Antibody design against a Methanosphaera STAS domain-containing protein

The target sequence: MVKELEVVNIIPRILSIGEIAKELFKEINKISDNEIILNFKGVEYMCVSFAQEYGHQKKLSKKKITETNISKENENLLNLSKNLYIY

The starting antibody, numbered sequentially along each chain: VH: EVQLLESGGDLIQPGGSLRLSCAASGVTISSSYMSWVRQAPGKGLEWVSIIMLRGKTNYADSVKGRFTISRDNSKNTLYLQMHSLRAEDTAVYYCARLIYDGNKGVWGKGTTVTVSS VL: DIVMTQSPSFLSASVGDRVTITCRASQGIFDDLAWYQQKPGKAPKLLIQAASKLASGVPSRFSGSGSGTEFTLTISSLQPEDFATYYCQQVSLSTSTFGQGTKVEIK

This is the structural model for those sequences.
């Protein structure tokens, strides 16, 4: 089954440290559904550290994760960060 | 508007115990990363403890085992329970929201703890 | 633990001056850095989060830059109300650390 989550119900609107991505994926991993839609509506800001950790956690996840309602700026940041993990 | 108001600071002897409170308004503390930060007289800021959105806690090494952060969501209040107090715990204690969610006023005014014979 | 070192510890400047404060982390911290202003007898106030994101209500003369181990807070035109002590913080959900502070005096 597919589950949709609004990320601002789980994490702050201003994503200002990478550890927030770890907290997000702890909640995702509790969900039994194999397909997760993460709705980024209301996210105002995403720092580089968050984007890098998000990409790392997404690669580790066994779930199919699809993002919706991401600003172009934040989508570009996620794309630039998904293949790089320096931390 | 977000407001944080600390209370419970006092003069206490070494080895004593105190419980600090932080009453919050304009923010739900269970949806924020809440922390305690202290400042000894004439010194800089020192992080003390944090409680995360799902209730996990972390502490500075200097207070680990002696201090406990907690919250009461029904009262929208953050606590710091302090035991085995030492002279070096003398400070102004602030509660603070570590991660801003676009709002102002994320530090309280502080409450003073003095540990002295 | 990560040590945060500010430079200078103290500076004196005139109204209108451009002021630069630096903060060095002993290890890479990405952009997980905040800047605070503290006036005597008052609680600290957040100026910058995520190294460069200006907090709500903070004047645009304040700016932050840097990533990794080197960070800068800049005040483009110092005002009389900017007399304060400034702190950087490595922001974390585990052990977090502050720099020792930079006191800015208005000449």
């Amino acid at each position: 089954m597919v589950k949709e989550l609004e990320v601002v119900n789980i994490i702050p609107r201003i994503l200002s440290i990478g550890e927030i991505a770890k907290e997000l994926f702890k909640e995702i991993n509790k969900i039994s559904d194999n397909e997760i839609i993460l709705n980024f509506k209301g996210v105002e800001y995403m720092c580089v550290s968050f984007a890098q950790e998000y990409g790392h956690q997404k690669k580790l996840s066994k779930k199919k994760i699809t993002e919706t309602n991401i600003s172009k700026e934040n989508e570009n940041l996620l794309n630039l960060s998904k293949n790089l993990y320096i931390y | 508007e977000v407001q944080l108001l600390e209370s419970g600071g006092d003069l206490i002897q070494p080895g004593g115990s105190l419980r600090l409170s932080c009453a919050a308004s304009g923010v739900t503390i269970s949806s924020s990363y809440m922390s305690w930060v202290r400042q000894a007289p004439g010194k800089g800021l020192e992080w003390v403890s944090i409680i995360m959105l799902r209730g996990k806690t972390n502490y500075a090494d200097s207070v680990k085992g002696r201090f406990t952060i907690s919250r009461d969501n029904s009262k929208n209040t953050l606590y710091l329970q302090m035991h085995s107090l030492r002279a070096e715990d003398t400070a102004v204690y602030y509660c603070a929201r570590l991660i801003y969610d676009g709002n102002k006023g994320v530090w309280g005014k502080g409450t003073t703890v003095t540990v002295s014979s | 633990d990560i040590v945060m070192t500010q430079s200078p510890s103290f500076l004196s400047a005139s109204v209108g001056d451009r002021v630069t404060i630096t903060c060095r982390a002993s290890q890479g911290i990405f952009d997980d850095l905040a800047w605070y202003q503290q006036k005597p007898g008052k609680a600290p106030k957040l100026l910058i989060q995520a190294a460069s994101k200006l907090a709500s209500g903070v004047p645009s003369r304040f700016s932050g830059s840097g990533s990794g181990t080197e960070f800068t807070l800049t005040i483009s035109s110092l005002q009389p109300e900017d007399f304060a002590t400034y702190y950087c913080q490595q922001v974390s959900l585990s052990t977090s650390t502050f720099g020792q502070g930079t006191k800015v005096e208005i000449k």

Every structure and binding outcome here comes from computation, not measurement.

Q: With D to E at heavy-chain position 101 and S to R at light-chain position 92, would the starting antibody lose grip?

A: Yes, its predicted grip loosens sharply. In CDR-H3, D101 hydrogen-bonds to the target's R13 backbone; in CDR-L3, S92 hydrogen-bonds to target E19. Both replacements are longer and may overshoot, but the candidate cannot be placed reliably. The starting design remains the current lead.

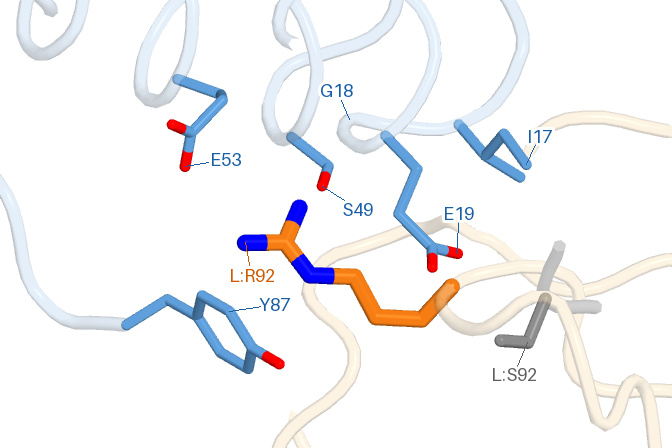
Light-chain S to R at 92, overlaid on the earlier pose near target E19, with old side chain gray, new orange and target blue. Only one of the repeated predictions is pictured each time, with dashes for its possible hydrogen bonds; the text counts only contacts that most of the models share.

Q: What affinity change is expected from S to F at light-chain position 92 and L to M at light-chain position 93?

A: A large predicted decrease. L93 packs against target I17 and E19, and its backbone hydrogen-bonds to E19. Phenylalanine lacks serine's hydroxyl and methionine changes the packing shape, though no dependable model shows which matters.

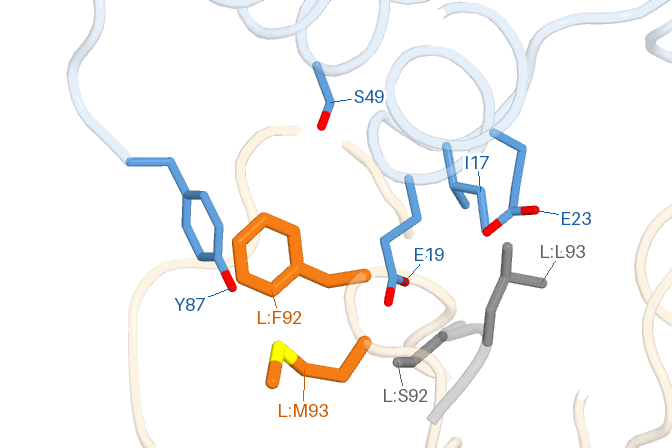
Light-chain S to F at 92 and L to M at 93, overlaid on the earlier pose near target I17 and E19.

Q: Would binding suffer with G to L at heavy-chain position 102 and F to L at light-chain position 30?

A: No, predicted binding improves, and this candidate becomes the current lead. In CDR-L1, F30 touches target S49, Q52, I86 and Y87, while L30 keeps only S49. G102 grazes target I14, and L102 finds no steady partner. These contacts do not explain the gain.

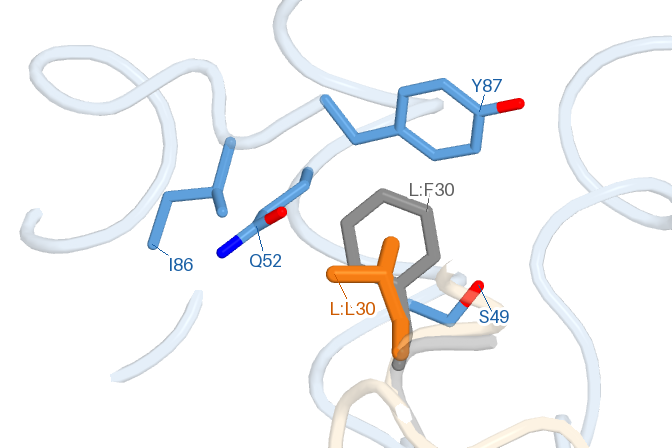
Light-chain F to L at 30, with target S49, Q52, I86 and Y87.

Q: Would the current lead lose grip with Y to L at heavy-chain position 33 and K to R at heavy-chain position 56?

A: Yes, its modelled grip loosens greatly. Y33 in CDR-H1 rests on target P12 and I20, which leucine no longer holds. R56 in CDR-H2 stays near the like-charged target K26 and gains a salt bridge to target E23, but heavy-chain R54 loses its bridge to target E27. The missing ring may contribute to the drop.

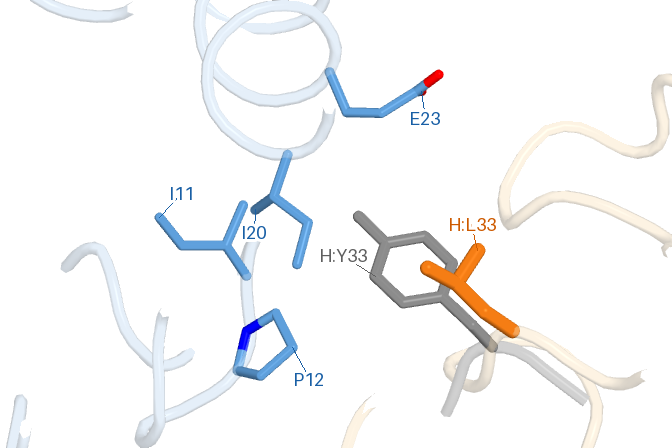
Heavy-chain Y to L at 33, with target P12 and I20.

Q: How should affinity respond to D to A at light-chain position 31 and D to E at light-chain position 32?

A: It is predicted to fall steeply. In CDR-L1, D31 hydrogen-bonds to the backbone of target V48 and S49, which alanine's side chain cannot do. E32 keeps D32's bond to the target's G18 backbone but loses the one to S49. Heavy-chain I99 also leaves target I17 and I20, suggesting the disturbance spreads.

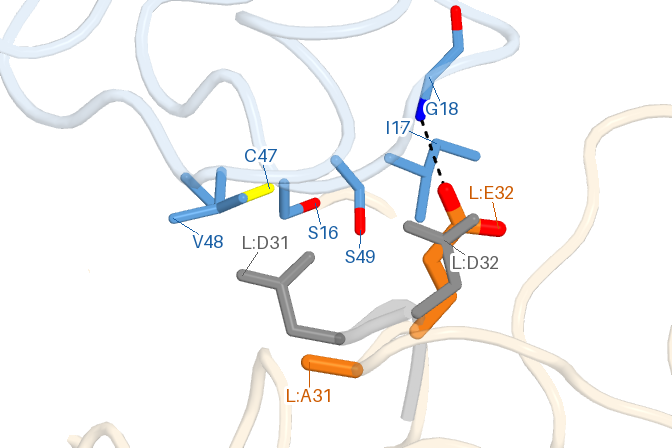
Light-chain D to A at 31 and D to E at 32, with target G18, V48 and S49.

Q: Would L to K at heavy-chain position 102 and L to F at light-chain position 30 hurt binding?

A: Yes, computed binding suffers. K102 only brushes target I14, where leucine has no steady contact, and F30 touches target S49 just as leucine does. The contacts offer little explanation, and both leucines stay.

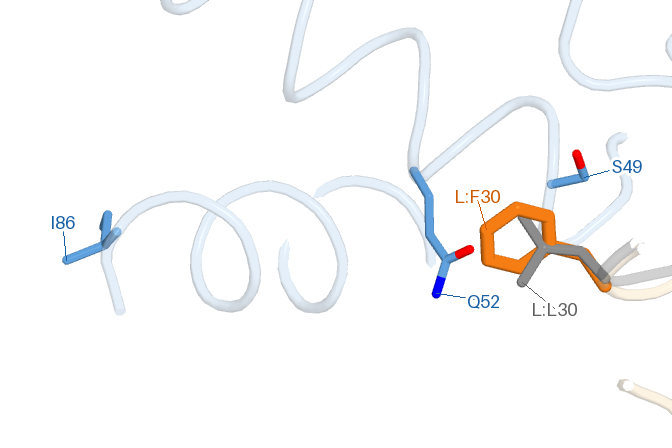
Light-chain L to F at 30, with target S49, Q52 and I86.

Q: Would grip weaken with D to S at heavy-chain position 101 and L to H at light-chain position 93?

A: Yes, considerably, by prediction. D101 lies against target R13, though near the like-charged target E44, and L93 spans target I17, E19 and E23. The swaps remove a charge and make a hydrophobic contact more polar. With no reliable pose, either could be responsible.

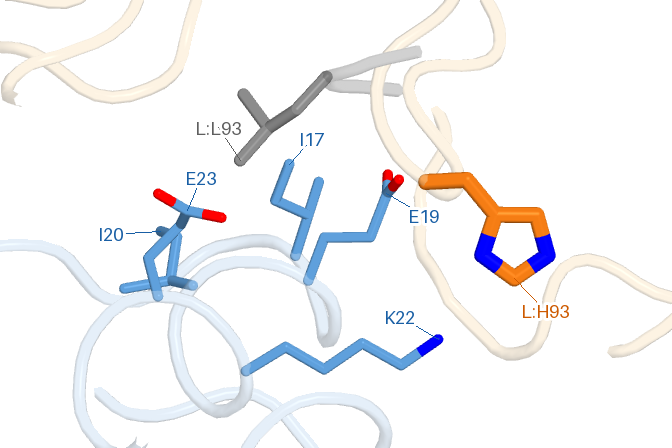
Light-chain L to H at 93, overlaid on the earlier pose near target I17, E19 and E23.

Q: What is the expected affinity change for Y to L at heavy-chain position 33 and S to D at light-chain position 92?

A: A large computed decrease, with no trustworthy placement. The ring on target P12 and I20 goes again, and aspartate replaces a hydrogen-bond donor beside target E19 with a negative charge that may repel it.

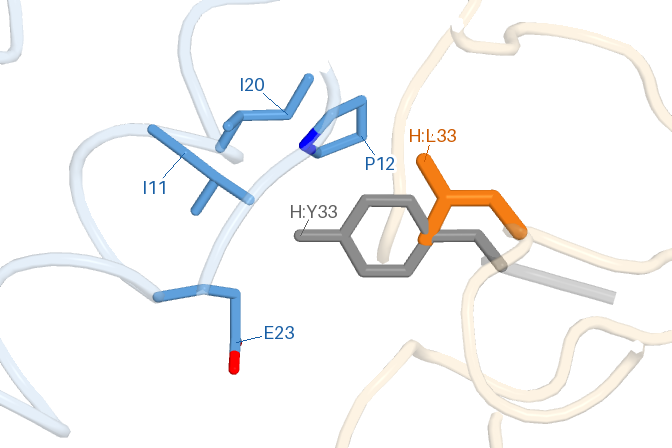
Heavy-chain Y to L at 33, with target I11, P12, I20 and E23.

Q: Would binding suffer with M to T at heavy-chain position 52 and K to F at light-chain position 53?

A: No, it improves in the prediction, making this the current lead. In CDR-L2, K53 touches target Y45, while F53 covers both Y45 and I14. An aromatic ring plausibly suits these hydrophobic loop residues. T52 in CDR-H2 gives up methionine's faint contact with target E23, and neither swap is tested alone.

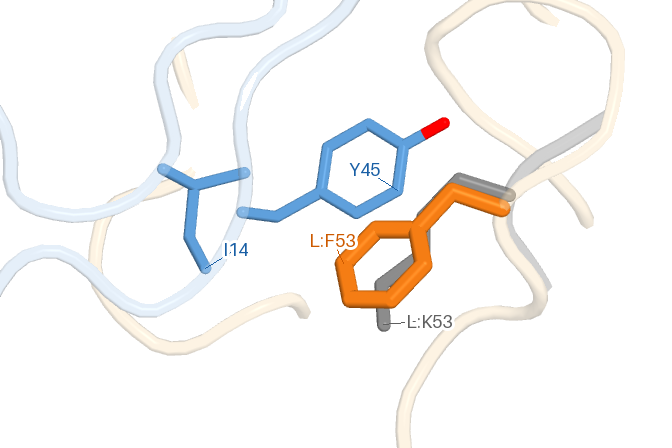
Light-chain K to F at 53, with target I14 and Y45.

Q: Would the current lead lose grip with Y to K at heavy-chain position 33 and L to G at light-chain position 30?

A: Yes, its predicted grip is far looser, and its pose is uncertain. Lysine offers target P12 no flat ring, and glycine removes the side chain now resting on target S49 and Q52. Both swaps probably cost packing.

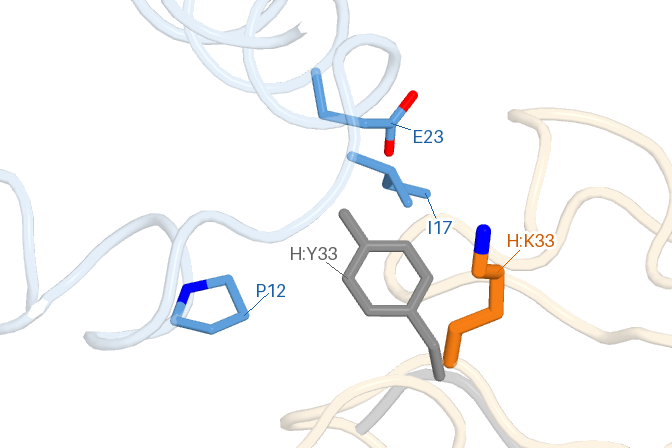
Heavy-chain Y to K at 33, overlaid on the earlier pose near target P12.

Q: What should happen to affinity with L to H at light-chain position 93 and S to H at light-chain position 94?

A: A steep modelled drop. L93 covers target I17, E19 and E23, while S94 only skims E19. Two rigid, polar rings may fit poorly against this helix, although no convincing pose emerges to confirm that.

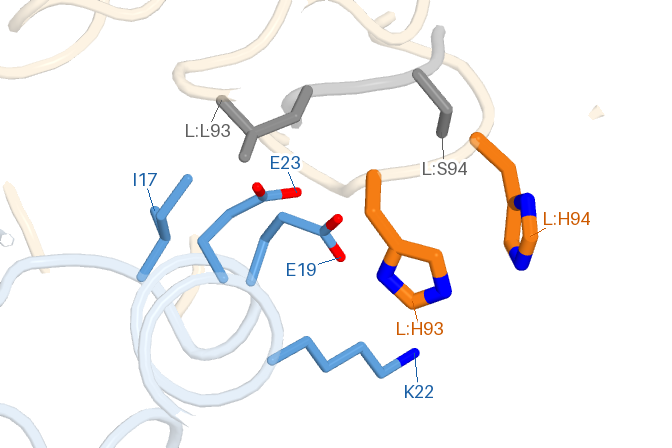
Light-chain L to H at 93 and S to H at 94, with target I17, E19 and E23.

Q: Would A to L at light-chain position 50 and F to Y at light-chain position 53 harm binding?

A: Yes, predicted binding suffers heavily. In CDR-L2, A50 sits against target S16 and Y45, where leucine may lack room. Tyrosine adds a hydroxyl to the ring on target I14 and Y45. The candidate's placement is too uncertain to separate these effects.

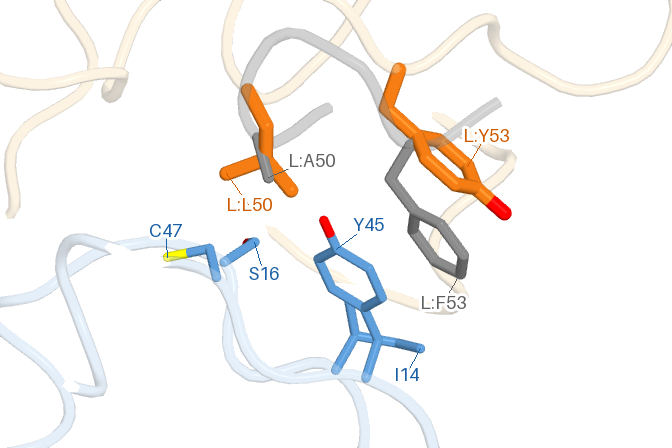
Light-chain A to L at 50 and F to Y at 53, with target I14, S16 and Y45.

Q: Would grip slacken with L to I at heavy-chain position 53 and S to H at light-chain position 92?

A: Yes, computed grip slackens greatly, leaving no credible pose. L53 in CDR-H2 hardly reaches target I10, so suspicion falls on losing S92's bond to target E19. Every replacement tried at 92 is larger than serine, hinting at limited space.

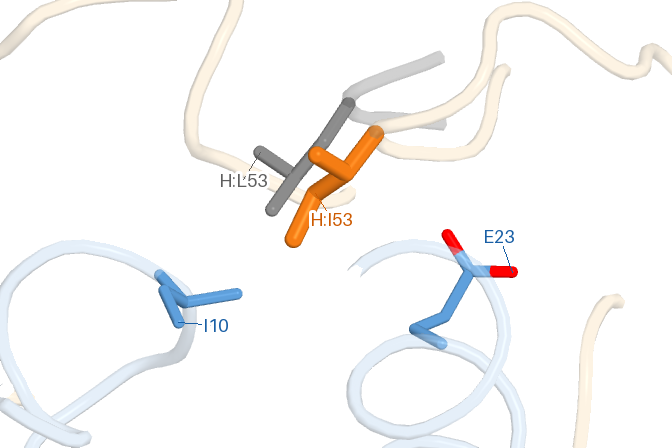
Heavy-chain L to I at 53, overlaid on the earlier pose near target I10 and E23.

Q: What affinity change is expected from D to L at light-chain position 31 and D to I at light-chain position 32?

A: A large predicted decrease, without a dependable pose. The aspartates hydrogen-bond to target G18, V48 and S49, largely through the backbone. Hydrophobic side chains cannot make these bonds and would probably leave those polar groups unsatisfied.

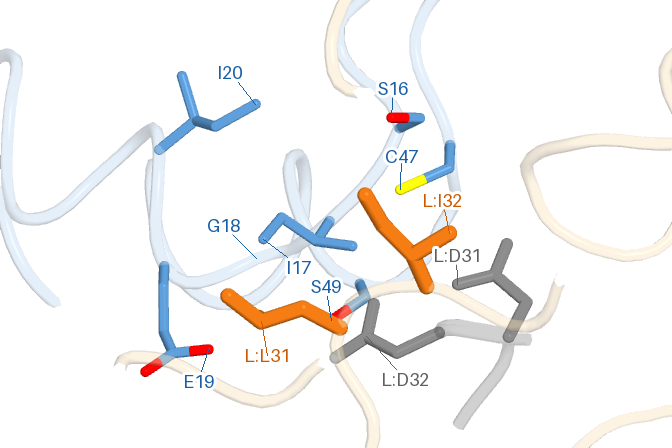
Light-chain D to L at 31 and D to I at 32, overlaid on the earlier pose near target G18 and S49.

Q: Would binding suffer with K to D at heavy-chain position 56 and S to T at light-chain position 94?

A: No, modelled binding improves, and both swaps are kept. K56 has no steady contact in the current lead, while D56 sits near the like-charged target E23. T94, like serine, just grazes target E19. The contacts leave this gain unexplained.

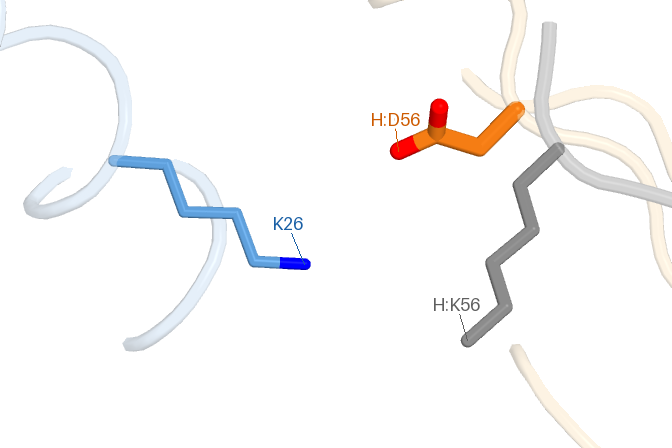
Heavy-chain K to D at 56, with target K26.

This candidate is the best overall, predicted to bind far better than the start through a confidently modelled interface. It carries heavy-chain T52, D56 and L102, and light-chain L30, F53 and T94.

Its sequence: VH: EVQLLESGGDLIQPGGSLRLSCAASGVTISSSYMSWVRQAPGKGLEWVSIITLRGDTNYADSVKGRFTISRDNSKNTLYLQMHSLRAEDTAVYYCARLIYDLNKGVWGKGTTVTVSS VL: DIVMTQSPSFLSASVGDRVTITCRASQGILDDLAWYQQKPGKAPKLLIQAASFLASGVPSRFSGSGSGTEFTLTISSLQPEDFATYYCQQVSLTTSTFGQGTKVEIK

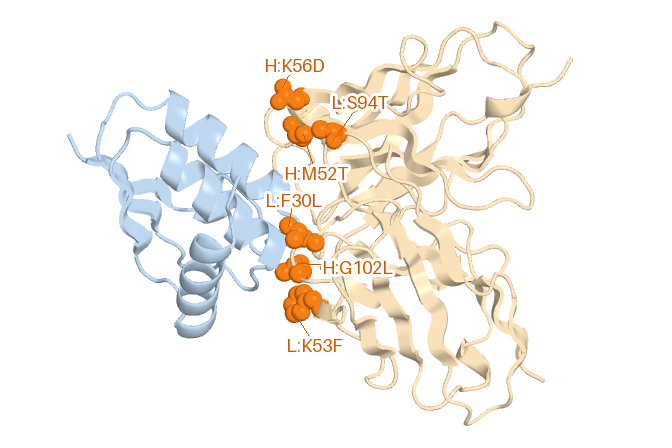
The final complex, target pale blue and antibody pale orange, with changed side chains as orange spheres.

Q: What does this target want from a binder?

A: Because swaps come in pairs, individual preferences are inferred. On the light chain, the predictions favor aspartates at 31 and 32 for hydrogen bonds to target G18, V48 and S49, a small hydroxyl at 92 for target E19, and leucine at 93 against target I17. They also favor leucine at 30, little bulk at 50, and phenylalanine at 53 over target I14 and Y45.

On the heavy chain, they favor keeping Y33 on target P12 and D101 at target R13. I99, packing on target P12, I17 and I20, and R54, bridging to target E27, support the interface but are never varied.

The predicted gains come from the interface's edges. The swaps to avoid enlarge light-chain 92, remove the ring at heavy-chain 33, put histidine at light-chain 93, or replace the light-chain aspartate pair.